# Editing a minibinder against an LPXTG-anchored protein

The target is an LPXTG cell wall anchor domain-containing protein, possibly just one domain of it. Its binding site combines aromatic residues, including Tyr78, Trp111 and Phe120, with Arg159 and exposed backbone around Gly98. All structures and binding effects here are computed predictions, not measurements.

Target sequence: MRSSRGTPLAARAALAVTASAALTLGLATSASAASSTRTVTDGGTTYNLSLTSPATATAAGQVITVSGSGYNTGQGIYVGLCVVDGEQGANKPTPCLGGQDEDGSTGASHWVNNTFGGLFANSSKFGTGGTFSVRIYVKATLEDGSVCGQTVECAVVTRADHFDSADRKYDVHVPIAFQ

Starting binder, 64 residues: MKNLPDEFEFEGLTYVLKERIEDPEEGTILIYDAKDKDGNIVDEDAAALFYDKDFGSFFSLIIK

Predicted starting complex, target first:
Amino acid sequence: MRSSRGTPLAARAALAVTASAALTLGLATSASAASSTRTVTDGGTTYNLSLTSPATATAAGQVITVSGSGYNTGQGIYVGLCVVDGEQGANKPTPCLGGQDEDGSTGASHWVNNTFGGLFANSSKFGTGGTFSVRIYVKATLEDGSVCGQTVECAVVTRADHFDSADRKYDVHVPIAFQ
Amino acid sequence: MKNLPDEFEFEGLTYVLKERIEDPEEGTILIYDAKDKDGNIVDEDAAALFYDKDFGSFFSLIIK
């Protein structure tokens, strides 16, 4: 099985031109962005982490764009929708929607890592200034029946990747409300 | 309960599990060798799967 089993989204699909041209600017402003920041020190270097995603998403499911800046490019991170408990860095965000997307085909998670990004599906490297802009799938109901914003608190998060999963320094939580 | 294969077929080769590395922090790495139809290993460390219980799988063939 190859990492490129997903179809390239760059199939700029002839559809790019279709209906959207008729529904111009006003509809694009229905959702606001939310941002969260965190200042952390690692190895004597200070990082001013910033993470941004839409403030709301469709409860039945939606692809959203998540962007970040100021990250340590030497520290790989996962991006996804997770249950959170307390402030950023207090408790590991878990469970996450990506756990039920076991083969990654829904795109519920993205991995940003300067060593491995781009070698695997749903992965990429950091850009200049510790930046990224990635797309993930989110929805309100998790596999165990928990509902974000009703039975559990959820956020769009970054979290240190598999190699440093106990490290809470890079946890950033952006609130998201499902409608 | 994990759907992590011990073997799989891809492009005429059989990828067989060589190494399973359990990360005590809830991760699993699987490394596979590739065998041809006669059972000969034709590529060692030919594929990797990184599995995280919260973020799912990240799979790649390893290019050398």

Every edit is to the binder, and each mutant is built from and compared with the incumbent, the best design so far.

## Arginine in place of Ser60

Problem: Is the binder predicted to attach better with arginine in place of Ser60?

Solution: Yes, far better. On the binder's fifth strand, serine hydrogen-bonds to the backbone of target Leu119 and touches Phe120. Arginine's long side chain lies against both. The pose shifts, sacrificing binder Asp52's salt bridge to target Arg159, while binder Lys2 gains one to target Glu143, so the benefit may extend beyond position 60. This mutant becomes the incumbent.

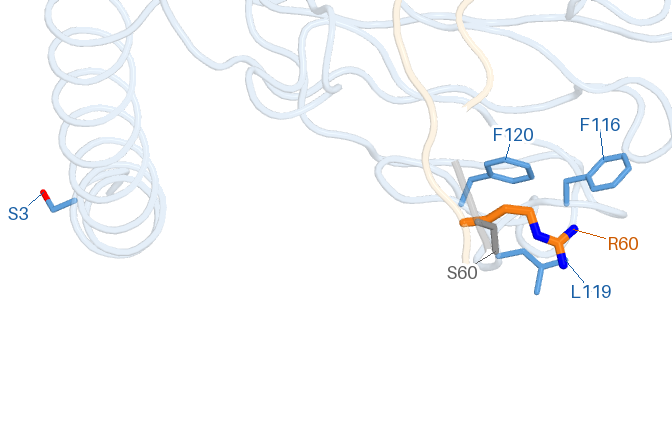
Arginine (orange) in place of Ser60 (gray), beside target Leu119 and Phe120 (blue). In every panel, a dashed line is a polar contact in that particular model; a bond that most other predictions lack is treated as absent in the text.

## Threonine in place of Asp52, tyrosine in place of Gly56

Problem: How does this mutant stack up against the incumbent on predicted binding?

Solution: Far behind, with no dependable placement on the target. Asp52, on the fourth strand, only grazes the target, whereas Gly56 pairs backbones with target Gly98. A ring may crowd that close approach, though either edit could be responsible.

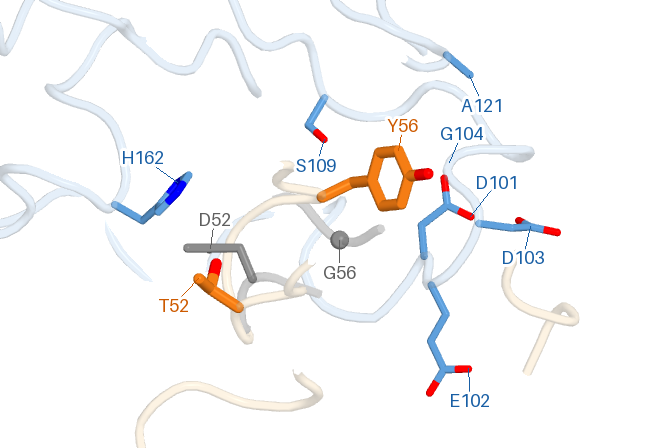
Threonine in place of Asp52 and tyrosine in place of Gly56, with target Asp101, Glu102 and His162.

## Leucine in place of Phe59

Problem: How does modelled binding shift, if at all, with leucine in place of Phe59?

Solution: Sharply downward, and the pose becomes uncertain. Phe59, on the fifth strand, bonds to target Ala121 backbone to backbone. Leucine could do likewise, so the contacts leave the loss unexplained.

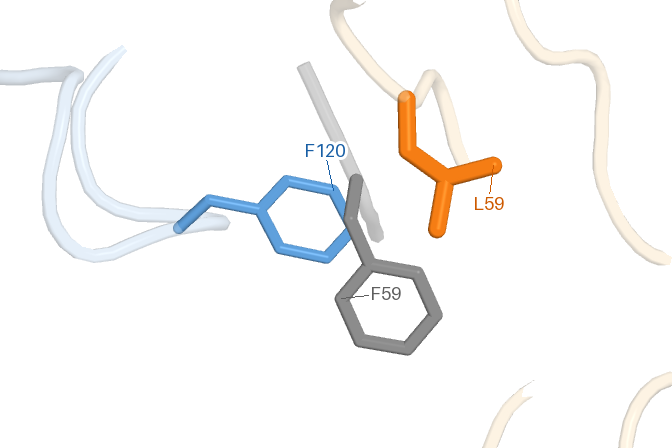
Leucine in place of Phe59, near target Phe120.

## Threonine in place of Glu25, arginine in place of Glu26

Problem: Do these edits strengthen the binder's predicted hold?

Solution: No, it weakens. Neither glutamate contacts the target steadily in the incumbent. Thr25, in a loop, gains a backbone hydrogen bond to target Ser165, and Arg26, on the third strand, meets target Phe163. However, the pose shifts and the binder loses contacts with target Gly99, Asp101 and Glu102, which may outweigh those gains.

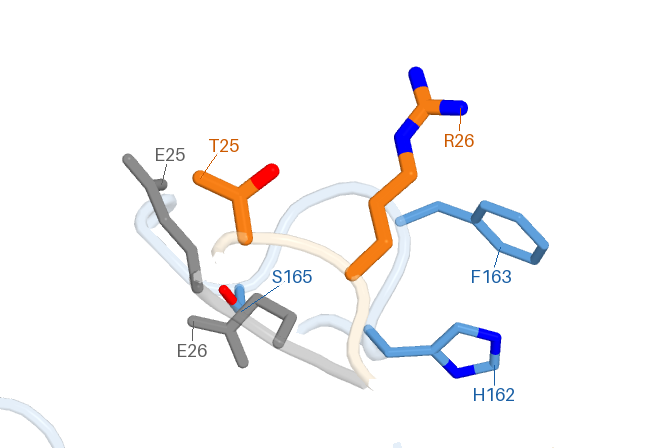
Threonine in place of Glu25 and arginine in place of Glu26, with target Phe163 and Ser165 and the old binder overlaid on the new pose.

## Tryptophan in place of Phe50, valine in place of Phe55

Problem: What would you expect this pair to do to binding strength?

Solution: Probably weaken it greatly; no reliable pose emerges. Phe50, on the fourth strand, touches target His162. Phe55 nestles among target Tyr78, Val79, Cys82, Cys96, Ser109 and Arg159. Valine may underfill that pocket, although tryptophan's bulk could also matter.

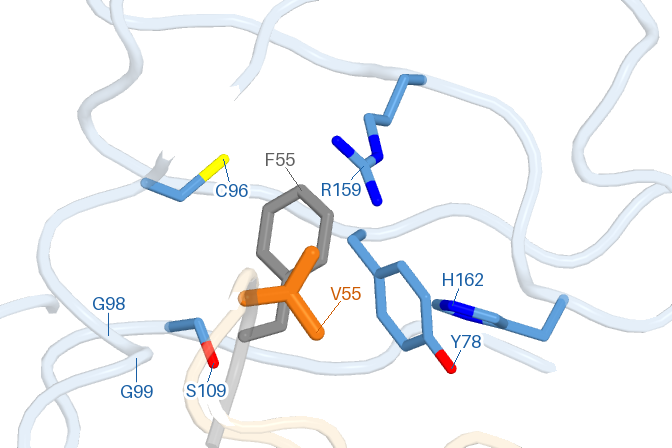
Valine in place of Phe55, with target Tyr78, Cys96, Ser109 and Arg159.

## Tyrosine in place of Asp54, leucine in place of Phe59

Problem: Is this mutant predicted to be less sticky toward the target?

Solution: Yes, much less, and its placement is unresolved. Loop residue Asp54 forms a salt bridge with target Arg159 and hydrogen bonds with Thr94, Cys96, Gly98 and Gly99. Tyrosine lacks the charge, but Leu59 alone already fares badly, so tyrosine's share is unknown.

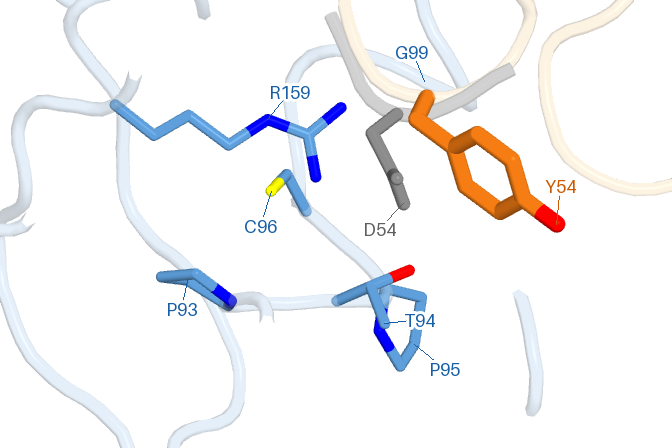
Tyrosine in place of Asp54, with target Thr94, Cys96 and Arg159.

## Threonine in place of Glu25

Problem: With only threonine in place of Glu25, is the binder predicted to attach better?

Solution: No, about as before. Glutamate has no lasting partner, and threonine merely brushes target Ser165, suggesting a peripheral position. The incumbent stays.

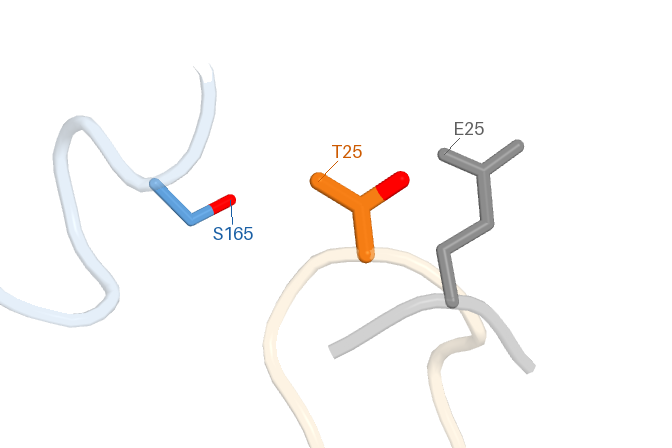
Threonine in place of Glu25, near target Ser165, with the old binder overlaid on the new pose.

## Glutamate in place of Asp54, tyrosine in place of Phe58

Problem: Where does this mutant stand against the incumbent on computed binding?

Solution: Far behind, without a trustworthy pose. Glutamate keeps Asp54's charge but may overreach its partners. Phe58, on the fifth strand, rests against target Tyr78, Trp111, Phe120 and Asn122, where an added hydroxyl might not fit. Neither explanation is tested separately.

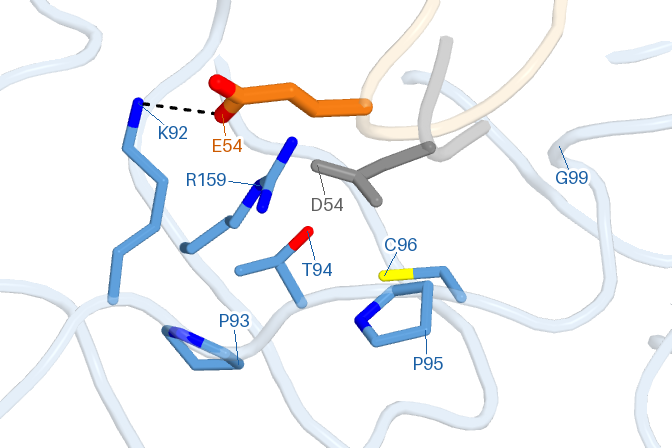
Glutamate in place of Asp54, with target Thr94, Cys96 and Arg159.

## Arginine in place of Glu26, leucine in place of Phe59

Problem: Which way, if any, does predicted binding move with this pair?

Solution: Upward. Where Glu26 has no steady partner, Arg26 lies against target His162 and Phe163, and arginine's flat tip generally suits aromatic rings. Leu59 preserves the backbone bond to target Ala121. Both edits appear earlier in losing mutants, so their effects seem to depend on context. Both join the incumbent.

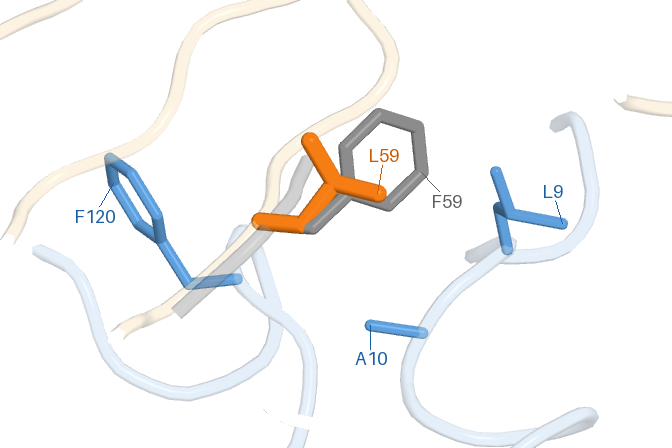
Leucine in place of Phe59, with target Leu9, Ala10 and Phe120 and the old binder overlaid on the new pose.

## Asparagine in place of Asp38

Problem: Does asparagine in place of Asp38 strengthen the modelled hold?

Solution: No, it weakens greatly. This removes a negative charge from a binder loop, but neither residue contacts the target consistently, so the interface offers no explanation.

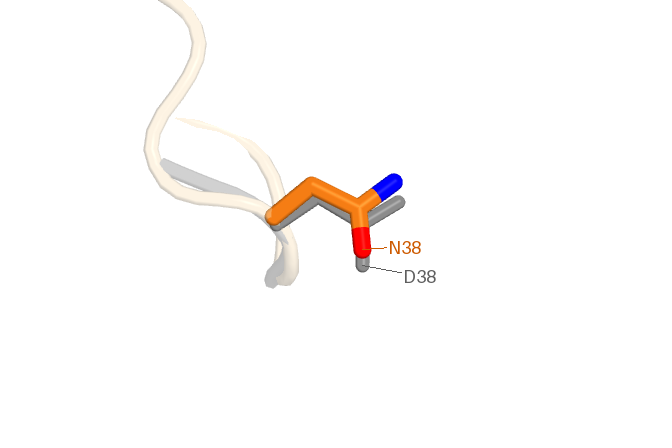
Asparagine in place of Asp38, with the old binder overlaid on the new pose and no target residue close enough to draw.

## Isoleucine in place of Leu49

Problem: What would you expect isoleucine in place of Leu49 to do to binding?

Solution: Probably weaken it greatly. Leucine, on the fourth strand, lightly touches target Glu102; isoleucine does not. Binder Phe50 gains target Phe163, but binder Leu4 loses target Glu102 and binder Ser57 loses its backbone bond to target Asp101. Branching nearer the backbone may disturb this edge of the interface.

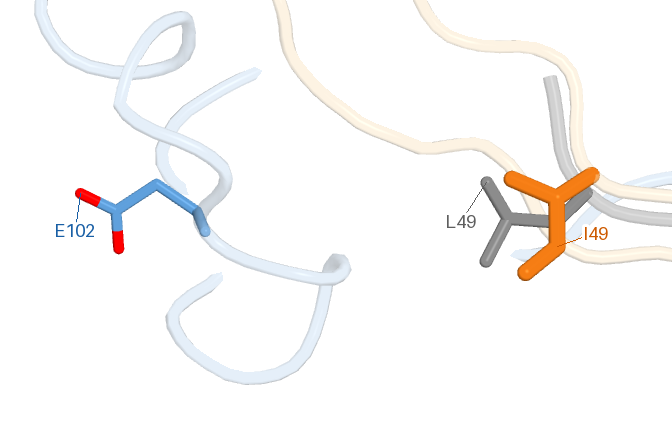
Isoleucine in place of Leu49, near target Glu102.

## Serine in place of Tyr51, tryptophan in place of Phe58

Problem: Do these edits make the binder less sticky in the prediction?

Solution: Yes, far less, leaving its position in doubt. Tyr51, on the fourth strand, hydrogen-bonds to the backbone of target Gly99, which serine probably cannot reach. Tryptophan may also overfill Phe58's seat among the target's aromatic rings.

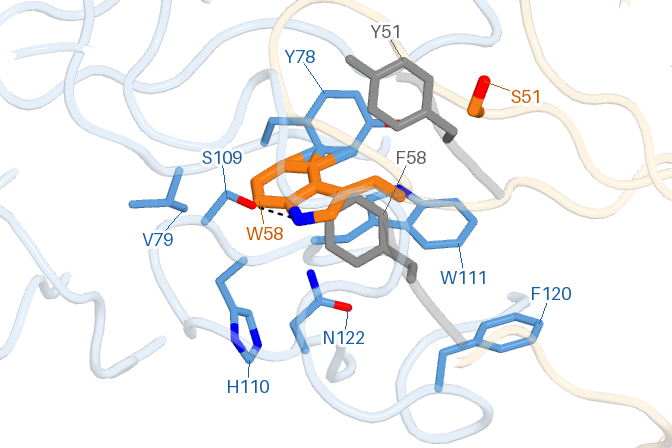
Serine in place of Tyr51 and tryptophan in place of Phe58, with target Tyr78, Trp111 and Phe120.

## Tyrosine in place of Phe10, isoleucine in place of Tyr51

Problem: Is this mutant predicted to attach better?

Solution: No, far less well, and no convincing pose is found. Phe10, on the first strand, has no regular target partner. Isoleucine cannot supply Tyr51's hydrogen bond to target Gly99, a plausible but unisolated cause.

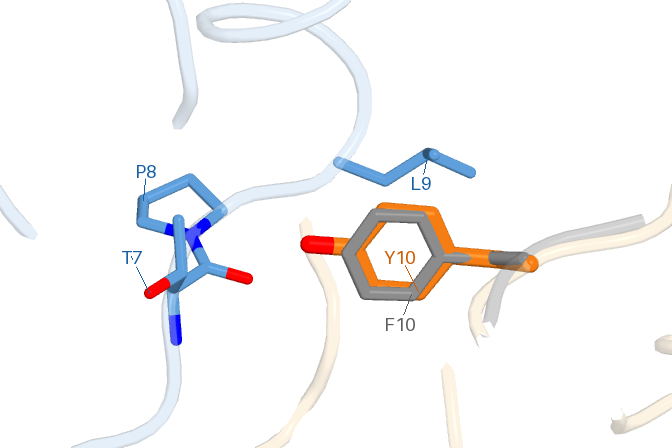
Tyrosine in place of Phe10, overlaid on the earlier pose near target Thr7, Pro8 and Leu9.

## Valine in place of Leu61

Problem: How does valine in place of Leu61 compare with the incumbent on predicted binding?

Solution: It falls behind. Neither side chain at this fifth-strand position keeps contact with the target, and binder Ala48 even gains a contact with target Phe120. These contacts do not account for the decline.

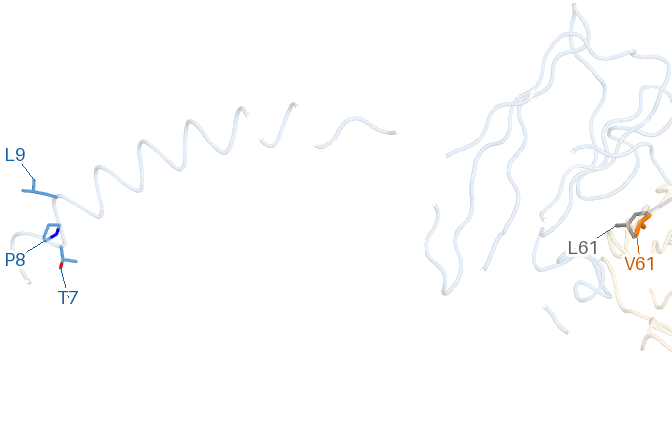
Valine in place of Leu61, near target Thr7, Pro8 and Leu9.

## Glutamate in place of Gly56

Problem: How does computed binding shift with glutamate in place of Gly56?

Solution: Steeply downward, with no settled pose. Glycine's backbone bond to target Gly98 probably leaves little room for a side chain, consistent with the earlier mutant carrying tyrosine here. Nearby target Asp101 might also repel glutamate.

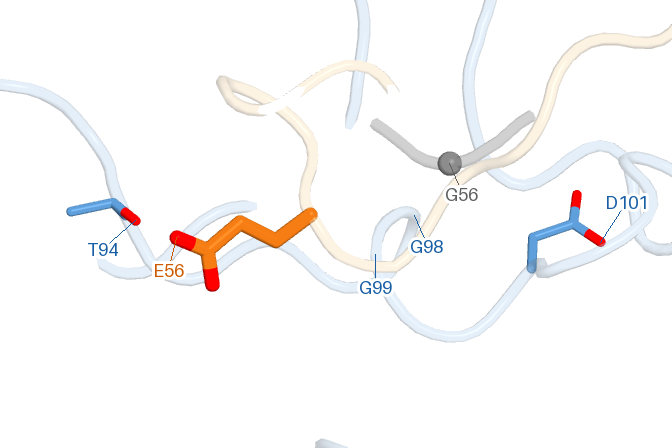
Glutamate in place of Gly56, overlaid on the earlier pose near target Gly98, Gly99 and Asp101.

## Methionine in place of Phe10, leucine in place of Phe50

Problem: Does this pair strengthen the predicted hold?

Solution: Yes. Like phenylalanine, Met10 has no steady target contact. Leu50 keeps Phe50's contact with target His162 and adds Trp111. The smaller side chain may settle better between those rings, though methionine could contribute indirectly. Both edits join the incumbent.

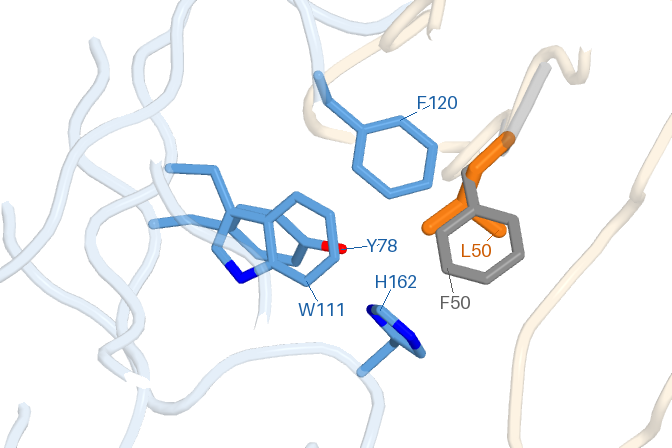
Leucine in place of Phe50, with target Trp111 and His162.

## Glutamate in place of Lys53, arginine in place of Asp54

Problem: What would you expect these charge reversals to do to binding?

Solution: Probably weaken it greatly; the pose cannot be pinned down. Loop residue Lys53 only skims target Thr94 and Gly99. Arginine at 54 removes the salt bridge to target Arg159 and may repel it, though the edits are not separated.

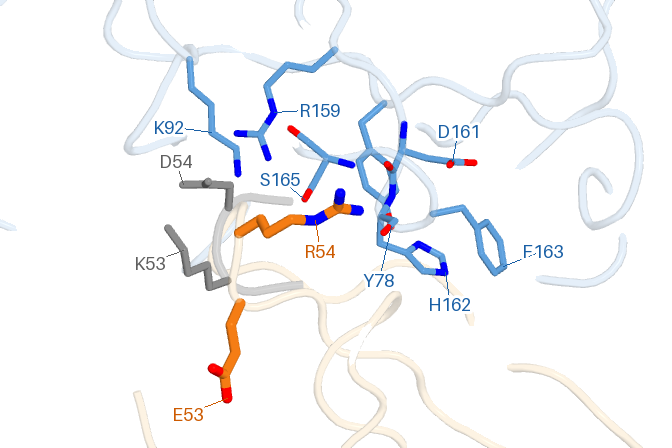
Glutamate in place of Lys53 and arginine in place of Asp54, overlaid on the earlier pose near target Lys92 and Arg159.

## What this target wants

The best design carries Met10, Arg26, Leu50, Leu59 and Arg60. It is predicted to bind far better than the start, with a confidently modelled interface.

Final binder: MKNLPDEFEMEGLTYVLKERIEDPERGTILIYDAKDKDGNIVDEDAAALLYDKDFGSFLRLIIK

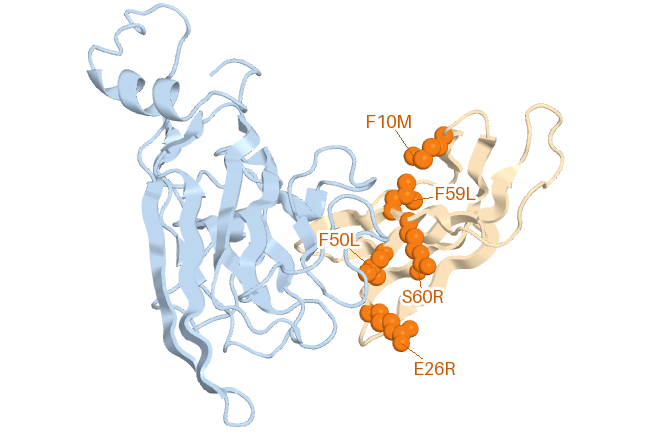
The final complex, with the target pale blue, the binder pale orange and changed side chains as orange spheres.

The predictions favor a core of binder Asp54, short and acidic against target Arg159; Phe55 and Phe58, filling nonpolar pockets beside target Tyr78; and Gly56, allowing backbone pairing with target Gly98. Binder Tyr51, Ser57 and Leu59 add hydrogen bonds to the target's backbone. Of these core preferences, only glycine's is tested by a single edit.

Around that core, the predictions favor arginine at binder position 60, against target Leu119 and Phe120. They also favor Arg26 and Leu50 near target His162, each supported only alongside its partner edit. They discourage a side chain at 56, replacing Tyr51, Asp54, Phe55 or Phe58, and assuming that conservative edits are harmless at binder Asp38, Leu49 or Leu61.